The target is an NR LBD domain-containing protein from Panagrellus redivivus.

Target sequence: MIDMSEAAIRDMYATEPVFGRHLDTLVNASLPMWYRTEELIRQIRGLGMTNEEQSIFLLLGMIEIITLLSSKPLITRLRVKPLRDTVFQSMRAYYLENFSSDCTGVRFGQLIMVLPLMNEIYNLFAEHRTLINLCNGITENYTPASLLKAFHSQQVHTNCFYR

Starting binder: MKTKKEIKKEFLEILKDDDPRIVLKDMIDILYALGFGSEEMYNAKDVDDEEDLQKIADLILKNLGLKDE

Backbone model:
């Protein structure tokens, strides 16, 4: 579990000296993104995805985002259709082998309903990445995901069990 | 039903364009940072490197329960 308080978020950005005089601007702009992301990821985690479902989720999420960002969405949708159809067939087979027939439809629907949440997280992160790059003139080395990963590694001791 | 080899070909065909590769990289980074996904997939992080891209495809397809043919 990661602490997403304002203080923890500020500490995450403060460990990067390159942000310098832009620290307050970046932290303040990032707070709605991190709060919304935590809310969305709690909903996604509540599903309890299996490894198979995570792979399905990644593929379907990627296909949807690629299509939405395309300048030619109808052409792109046709291009990705064979892969998308194969993922749906694999998903159906997985659920038939591993879940009761009464639960398969509900579980499928639950997985599909969280795809828009991943799209929202992606867009929030992409928007903030753009802001970081504009403020610092630095591109690929400082994204919201890379900051969280670096901070998460430093926070291993603070994520101890409450016992 | 298509084989892992056929699906991998379709996946890699989509990833010939730069924009889909950027989306894939960003999604892998986001998922890992939020506690999803595998260390192996995150460590194959250069989506412009053909070897890493093949490894990412293999890891994703491993979990889809498809036949190796």
């Amino acid at each position: 579990m990661i602490d997403m308080s304002e203080a923890a978020i500020r500490d995450m950005y403060a460990t990067e000296p390159v942000f310098g005089r832009h620290l307050d601007t970046l932290v303040n702009a990032s707070l709605p993104m991190w709060y919304r992301t935590e809310e969305l990821i709690r909903q996604i985690r509540g599903l309890g995805m299996t490894n198979e479902e995570q792979s399905i989720f990644l593929l379907l999420g990627m296909i949807e985002i690629i299509t939405l960002l395309s300048s030619k969405p109808l052409i792109t949708r046709l291009r990705v259709k064979p892969l998308r159809d194969t993922v749906f067939q694999s998903m159906r087979a997985y659920y038939l082998e591993n879940f009761s027939s009464d639960c398969t439809g509900v579980r499928f629907g639950q997985l599909i309903m969280v795809l828009p949440l991943m799209n929202e997280i992606y867009n929030l992160f992409a928007e903030h990445r753009t802001l970081i790059n504009l403020c610092n003139g630095i591109t690929e080395n400082y994204t919201p995901a890379s900051l969280l990963k670096a901070f998460h590694s430093q926070q291993v001791h603070t994520n101890c069990f409450y016992r | 039903m298509k084989t892992k080899k056929e699906i991998k070909k379709e996946f890699l065909e989509i990833l010939k364009d730069d924009d889909p590769r950027i989306v894939l990289k960003d999604m892998i980074d986001i998922l890992y940072a939020l506690g999803f996904g595998s260390e192996e997939m995150y460590n194959a992080k250069d989506v412009d490197d053909e070897e890493d891209l093949q490894k990412i495809a293999d890891l994703i397809l491993k979990n889809l329960g498809l036949k190796d043919e």

Every structure and binding effect described here is predicted by computation, not measured.

## Mutant 1: position 1

Changing the binder's Met1 to His makes no appreciable predicted difference, and the starting design remains the baseline. The N-terminal methionine only grazes target Gln89, and histidine finds no lasting partner. The binder's Asp29 gains a salt bridge to target Lys149, without evident benefit.

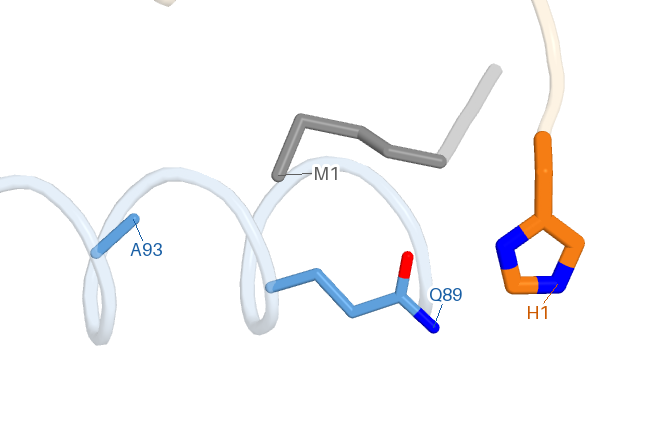
Met1 to His near target Gln89 and Ala93, with the old side chain gray, the new one orange and target residues blue. Throughout, dashed lines are the polar contacts of just the one model drawn; the text counts only contacts that most of the models share.

## Mutant 2: positions 34 and 63

Leu34 to Gln with Asn63 to His is neutral in silico and is not kept. In the binder's helix 2, glutamine preserves leucine's contact with target Ile41 and its backbone hydrogen bond to Arg45. In helix 4, histidine stays against target Asn51, trading a hydrogen bond to Ser55 for contact with Glu52.

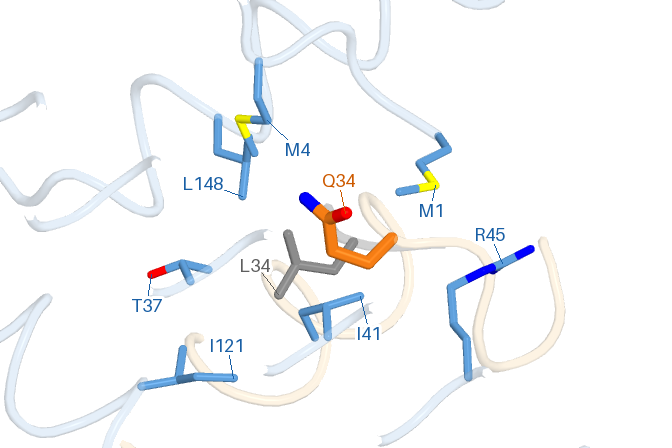
Leu34 to Gln among target residues including Ile41, Arg45 and Leu148.

## Mutant 3: position 30

Ile30 to Ala, in helix 2, brings a predicted loss and is dropped. Isoleucine nestles against target Met118, Tyr122 and Phe125, whereas alanine reaches only Phe125. A lone methyl group probably leaves this hydrophobic patch underfilled.

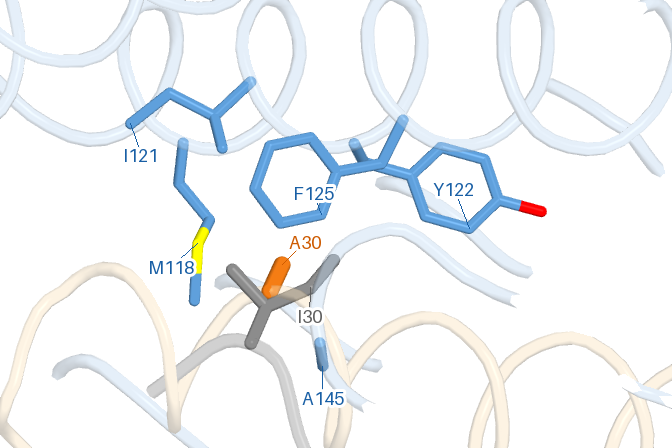
Ile30 to Ala beside target Met118, Tyr122 and Phe125.

## Mutant 4: position 20

Pro20 to His outperforms the baseline in silico and replaces it. Both residues lie against target Ile66 from the start of helix 2, so the local contacts do not explain the result. Farther along, binder Ala33 gains a backbone hydrogen bond to target Arg45, while binder Ile30 loses touch with target Tyr122.

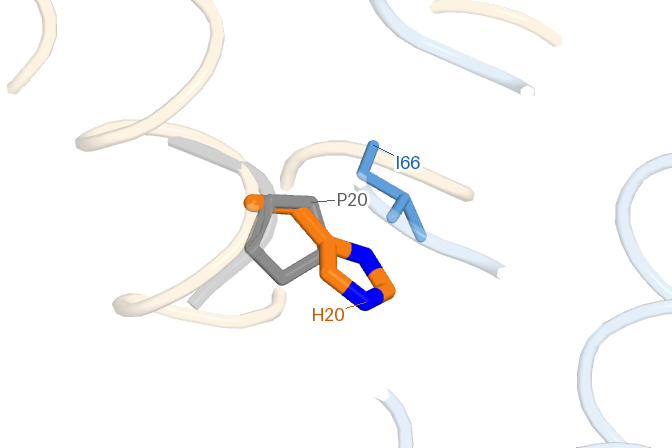
Pro20 to His next to target Ile66.

## Mutant 5: position 29

Asp29 to Glu is expected to help, and joins His20 in the baseline. Aspartate rests against target Ala145, which the longer glutamate only brushes. Binder Ile30 regains target Tyr122, but Ala33's new hydrogen bond disappears. Glutamate generally suits a helix better than aspartate, so it may steady helix 2; the contacts alone offer no clear reason.

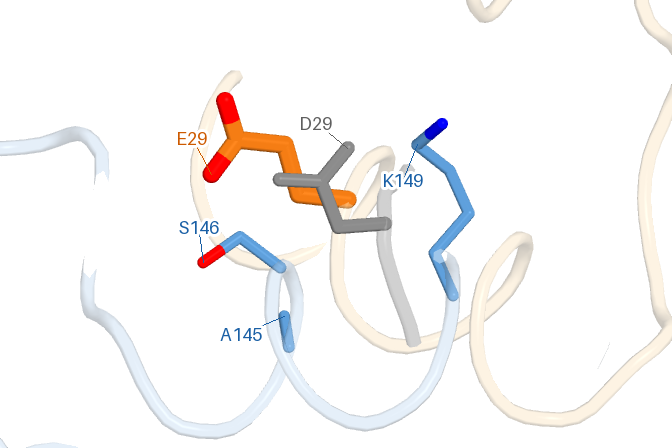
Asp29 to Glu near target Ala145, Ser146 and Lys149.

## Mutant 6: position 24

With Leu24 to Phe, the binder underperforms in silico, so leucine stays. The ring keeps leucine's contact with target Met62 and adds Leu58. However, binder Val23 loses Met62, and binder Asp26 loses its hydrogen bond to target Tyr122. The extra bulk may disturb how helix 2 sits.

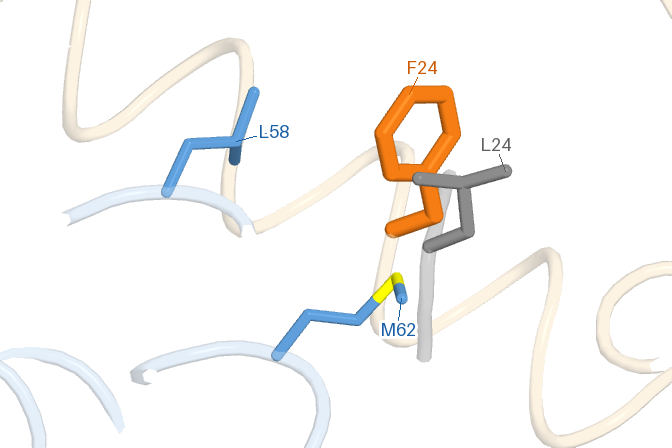
Leu24 to Phe beside target Leu58 and Met62.

## Mutant 7: position 36

Phe36 to Met yields neither a predicted gain nor a loss, leaving the baseline unchanged. From the loop after helix 2, phenylalanine leans on target Ile44 and Arg45; methionine meets Met49, Gln54 and Phe57 instead. The flexible hydrophobic chain apparently finds an equivalent resting place.

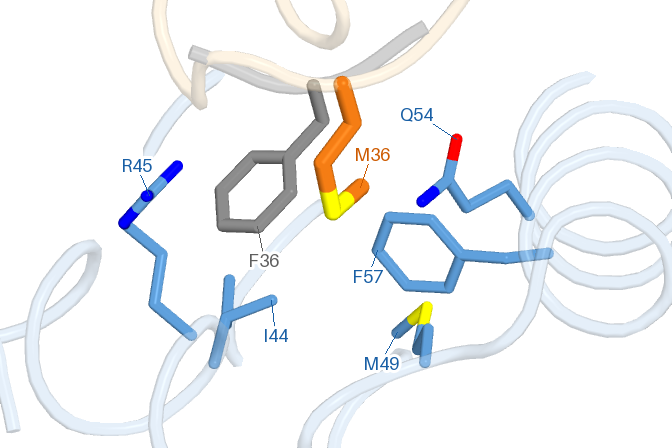
Phe36 to Met amid target Ile44, Arg45, Met49, Gln54 and Phe57.

## Mutant 8: position 2

Lys2 to Gln is expected to matter little and is not adopted. Near the binder's N-terminus, lysine lies against target Thr86, while glutamine hydrogen-bonds to it. Either long polar side chain seems adequate here.

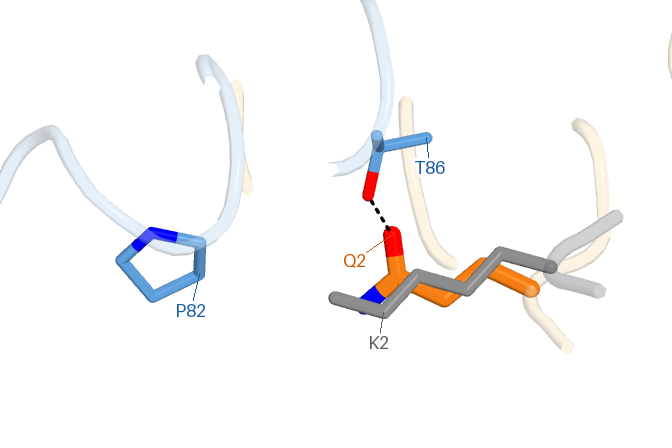
Lys2 to Gln near target Pro82 and Thr86.

## Mutant 9: positions 31 and 52

Together, Leu31 to Met and Asp52 to Asn give a predicted gain, and both enter the baseline. In helix 2, leucine touches target Phe57 and Leu58; methionine keeps these and extends to Gln54 and Met118. Binder position 52, in helix 4, has no persistent target contact before or after losing its charge. Better filling by the longer methionine is plausible, but neither mutation is tested alone.

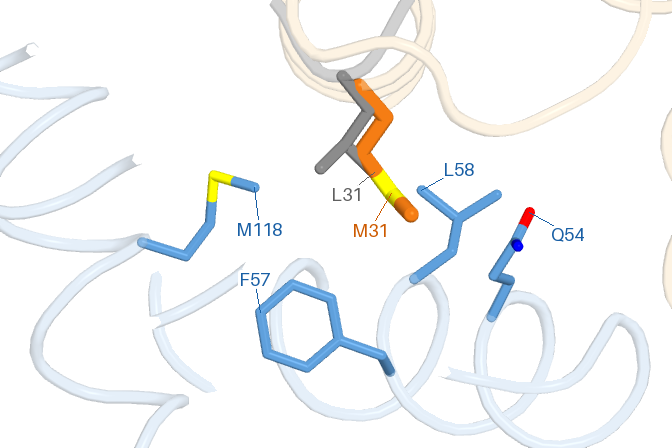
Leu31 to Met among target Gln54, Phe57, Leu58 and Met118.

## Mutant 10: positions 14 and 15

Ile14 to Val with Leu15 to Ala performs on a par with the baseline in silico and is set aside. Valine retains isoleucine's contacts with target Val80 and Leu83, while alanine gives up only a glancing touch on Met62. This end of helix 1 seems to tolerate smaller hydrophobic residues.

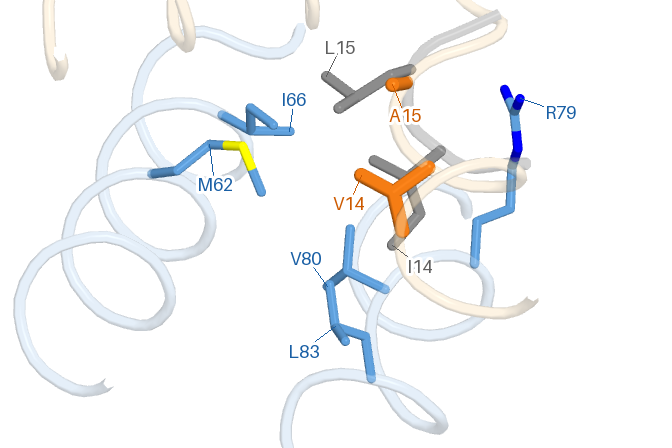
Ile14 to Val and Leu15 to Ala near target Met62, Val80 and Leu83.

## Mutant 11: positions 20 and 23

His20 to Gly with Val23 to Phe produces a large predicted loss, and neither is kept. Glycine scarcely reaches target Ile66, which histidine lay against. Phenylalanine keeps valine's contacts with target Met62 and Ile65, loses Ile66, and adds Gly61 and Tyr122. Farther off, binder Lys2 and Glu10 part from target Thr86 and Pro82, respectively. The ring may shift the binder, and glycine may loosen helix 2, but their effects cannot be separated.

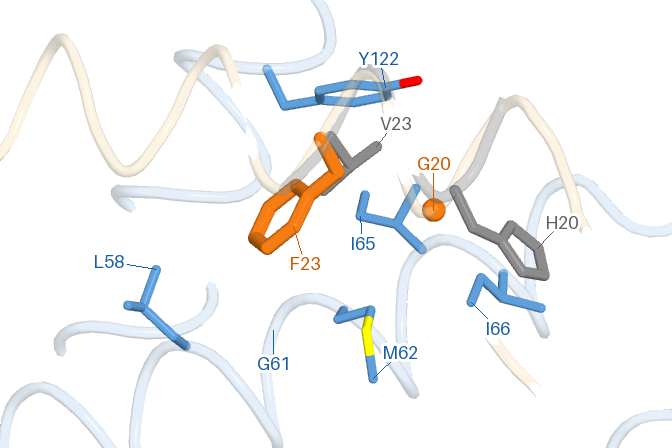
His20 to Gly and Val23 to Phe near target Met62, Ile65, Ile66 and Tyr122, with the old binder superimposed on the new pose.

## Mutant 12: position 11

Phe11 to Trp, in helix 1, is expected to hurt and is discarded. Both rings sit against target Leu59, Met62 and Leu83, so the larger one reaches no new partner, while binder Glu10 loses target Pro82. Tryptophan may fit this hydrophobic patch less snugly.

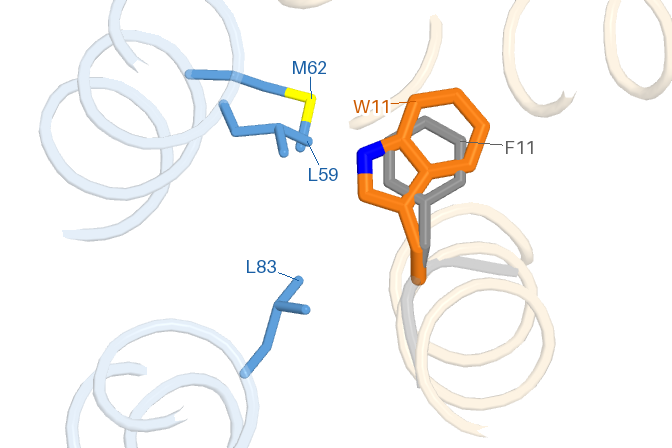
Phe11 to Trp against target Leu59, Met62 and Leu83.

## Mutant 13: position 34

Leu34 to Ser leaves predicted binding about level, and the baseline stands. Leucine contacts target Ile41 and Met118 and makes a backbone hydrogen bond to Arg45; serine merely skims Leu40, Ile41 and Leu148. New contacts from binder Leu24 and Ile28 to target Leu58 may compensate. As with glutamine earlier, a polar residue appears tolerable here.

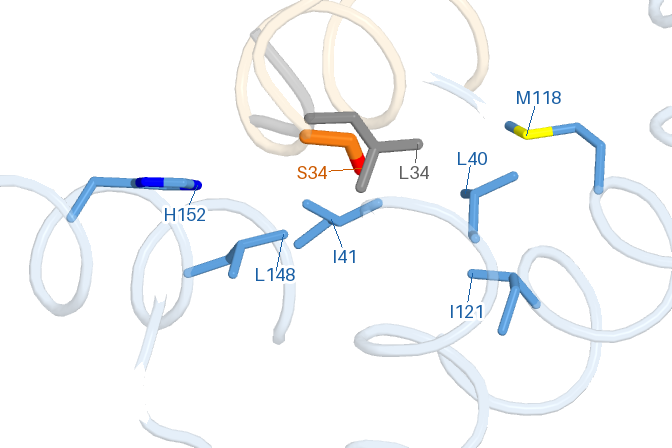
Leu34 to Ser near target Leu40, Ile41, Met118 and Leu148.

## Mutant 14: positions 20 and 37

The combination of His20 to Val and Gly37 to Glu underperforms in silico and is not carried forward. Valine still meets target Ile66, as histidine does. In the loop, glutamate loses glycine's backbone hydrogen bond to target Gln54 and hardly contacts it. The loop may need glycine's conformational freedom, though removing histidine could also be responsible.

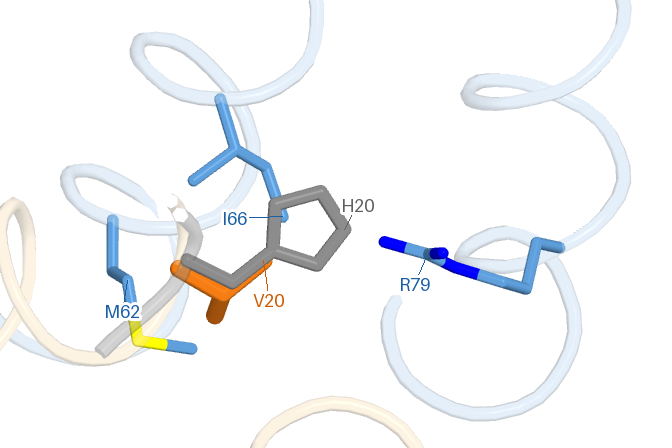
His20 to Val near target Met62, Ile66 and Arg79.

## Mutant 15: positions 10 and 11

Glu10 to Leu with Phe11 to Met has little predicted effect, so the baseline holds. Leucine keeps glutamate's contact with target Pro82 and adds Leu83. Methionine retains target Leu59 and Leu83 but lacks phenylalanine's reach to Met62. Added hydrophobic contact at one position may offset the loss at the other.

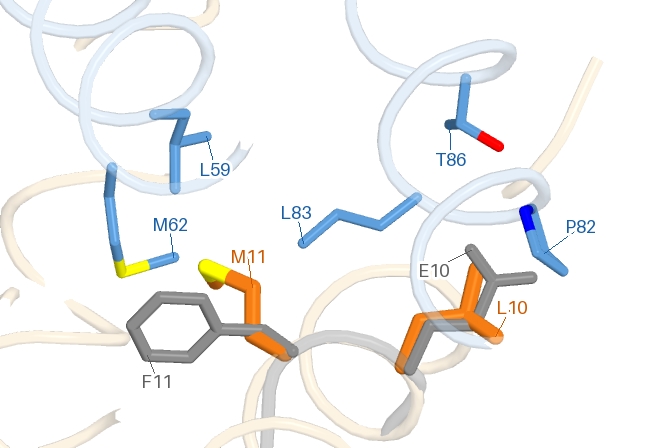
Glu10 to Leu and Phe11 to Met near target Leu59, Met62, Pro82 and Leu83.

## Mutant 16: positions 11 and 24

Phe11 to Leu with Leu24 to Val is expected to hurt severely, and both are dropped. Leucine still touches target Leu59, Met62 and Leu83, and valine still touches Met62, although binder Glu10 loses target Pro82. The largely unchanged partners do not explain so steep a fall. Shrinking two side chains around target Met62 at once may leave a gap.

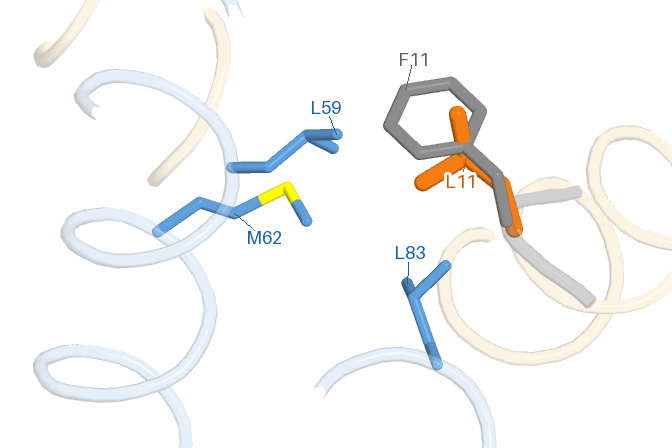
Phe11 to Leu beside target Leu59, Met62 and Leu83.

## Mutant 17: position 60

A predicted loss follows Ile60 to Tyr, in helix 4, and isoleucine is retained. Tyrosine preserves the contacts with target Leu58 and Leu59 but not the backbone hydrogen bond to Ser55. Binder Ile30, Met31 and Asn63 also lose target Met118, Phe57 and Asn51, respectively, suggesting that the bulky ring unsettles the surrounding fit.

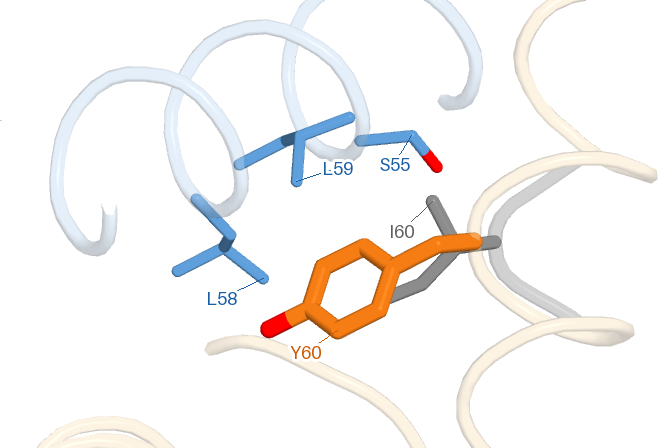
Ile60 to Tyr beside target Ser55, Leu58 and Leu59.

## What the predictions favor

The best design is mutant 9, carrying Pro20 to His, Asp29 to Glu, Leu31 to Met and Asp52 to Asn. It far outperforms the starting binder in silico, and its interface is predicted with confidence.

Final binder: MKTKKEIKKEFLEILKDDDHRIVLKDMIEIMYALGFGSEEMYNAKDVDDEENLQKIADLILKNLGLKDE

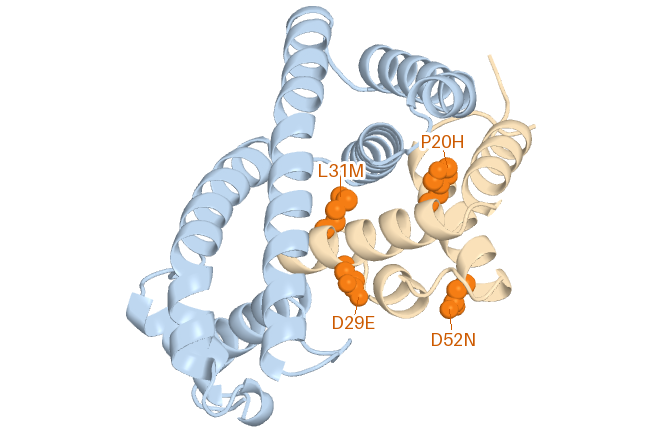
The final complex, with the target pale blue, the binder pale orange and side chains that differ from the start as orange spheres.

The predictions favor closely fitted hydrophobic side chains on the target's helical surface. The binder's helix 2 carries much of the interface: Val23, Leu24 and Met27 cover the region around target Met62 and Ile65, Ile30 fills the patch of target Met118, Tyr122 and Phe125, and Met31 spans target Phe57, Leu58 and Met118. Binder Phe11 and Ile60 flank this core, both meeting target Leu59.

Histidine is favored over proline at binder position 20, and glutamate over aspartate at 29, for uncertain reasons. Polar anchors in the model include binder Asp26, bonded to target Tyr122 and Arg129, and the backbone of binder Gly37, bonded to target Gln54. Binder positions 1, 2, 14, 15, 34, 36 and 63 accept the substitutions tried, without predicted gain.

The predictions disfavor larger aromatic residues at binder positions 11, 24 and 60, and alanine at 30. They also argue against shrinking 11 and 24 together, and against replacing His20 alongside either a ring at 23 or glutamate at 37. Matching side-chain size to the available space appears to matter more than reaching additional target residues.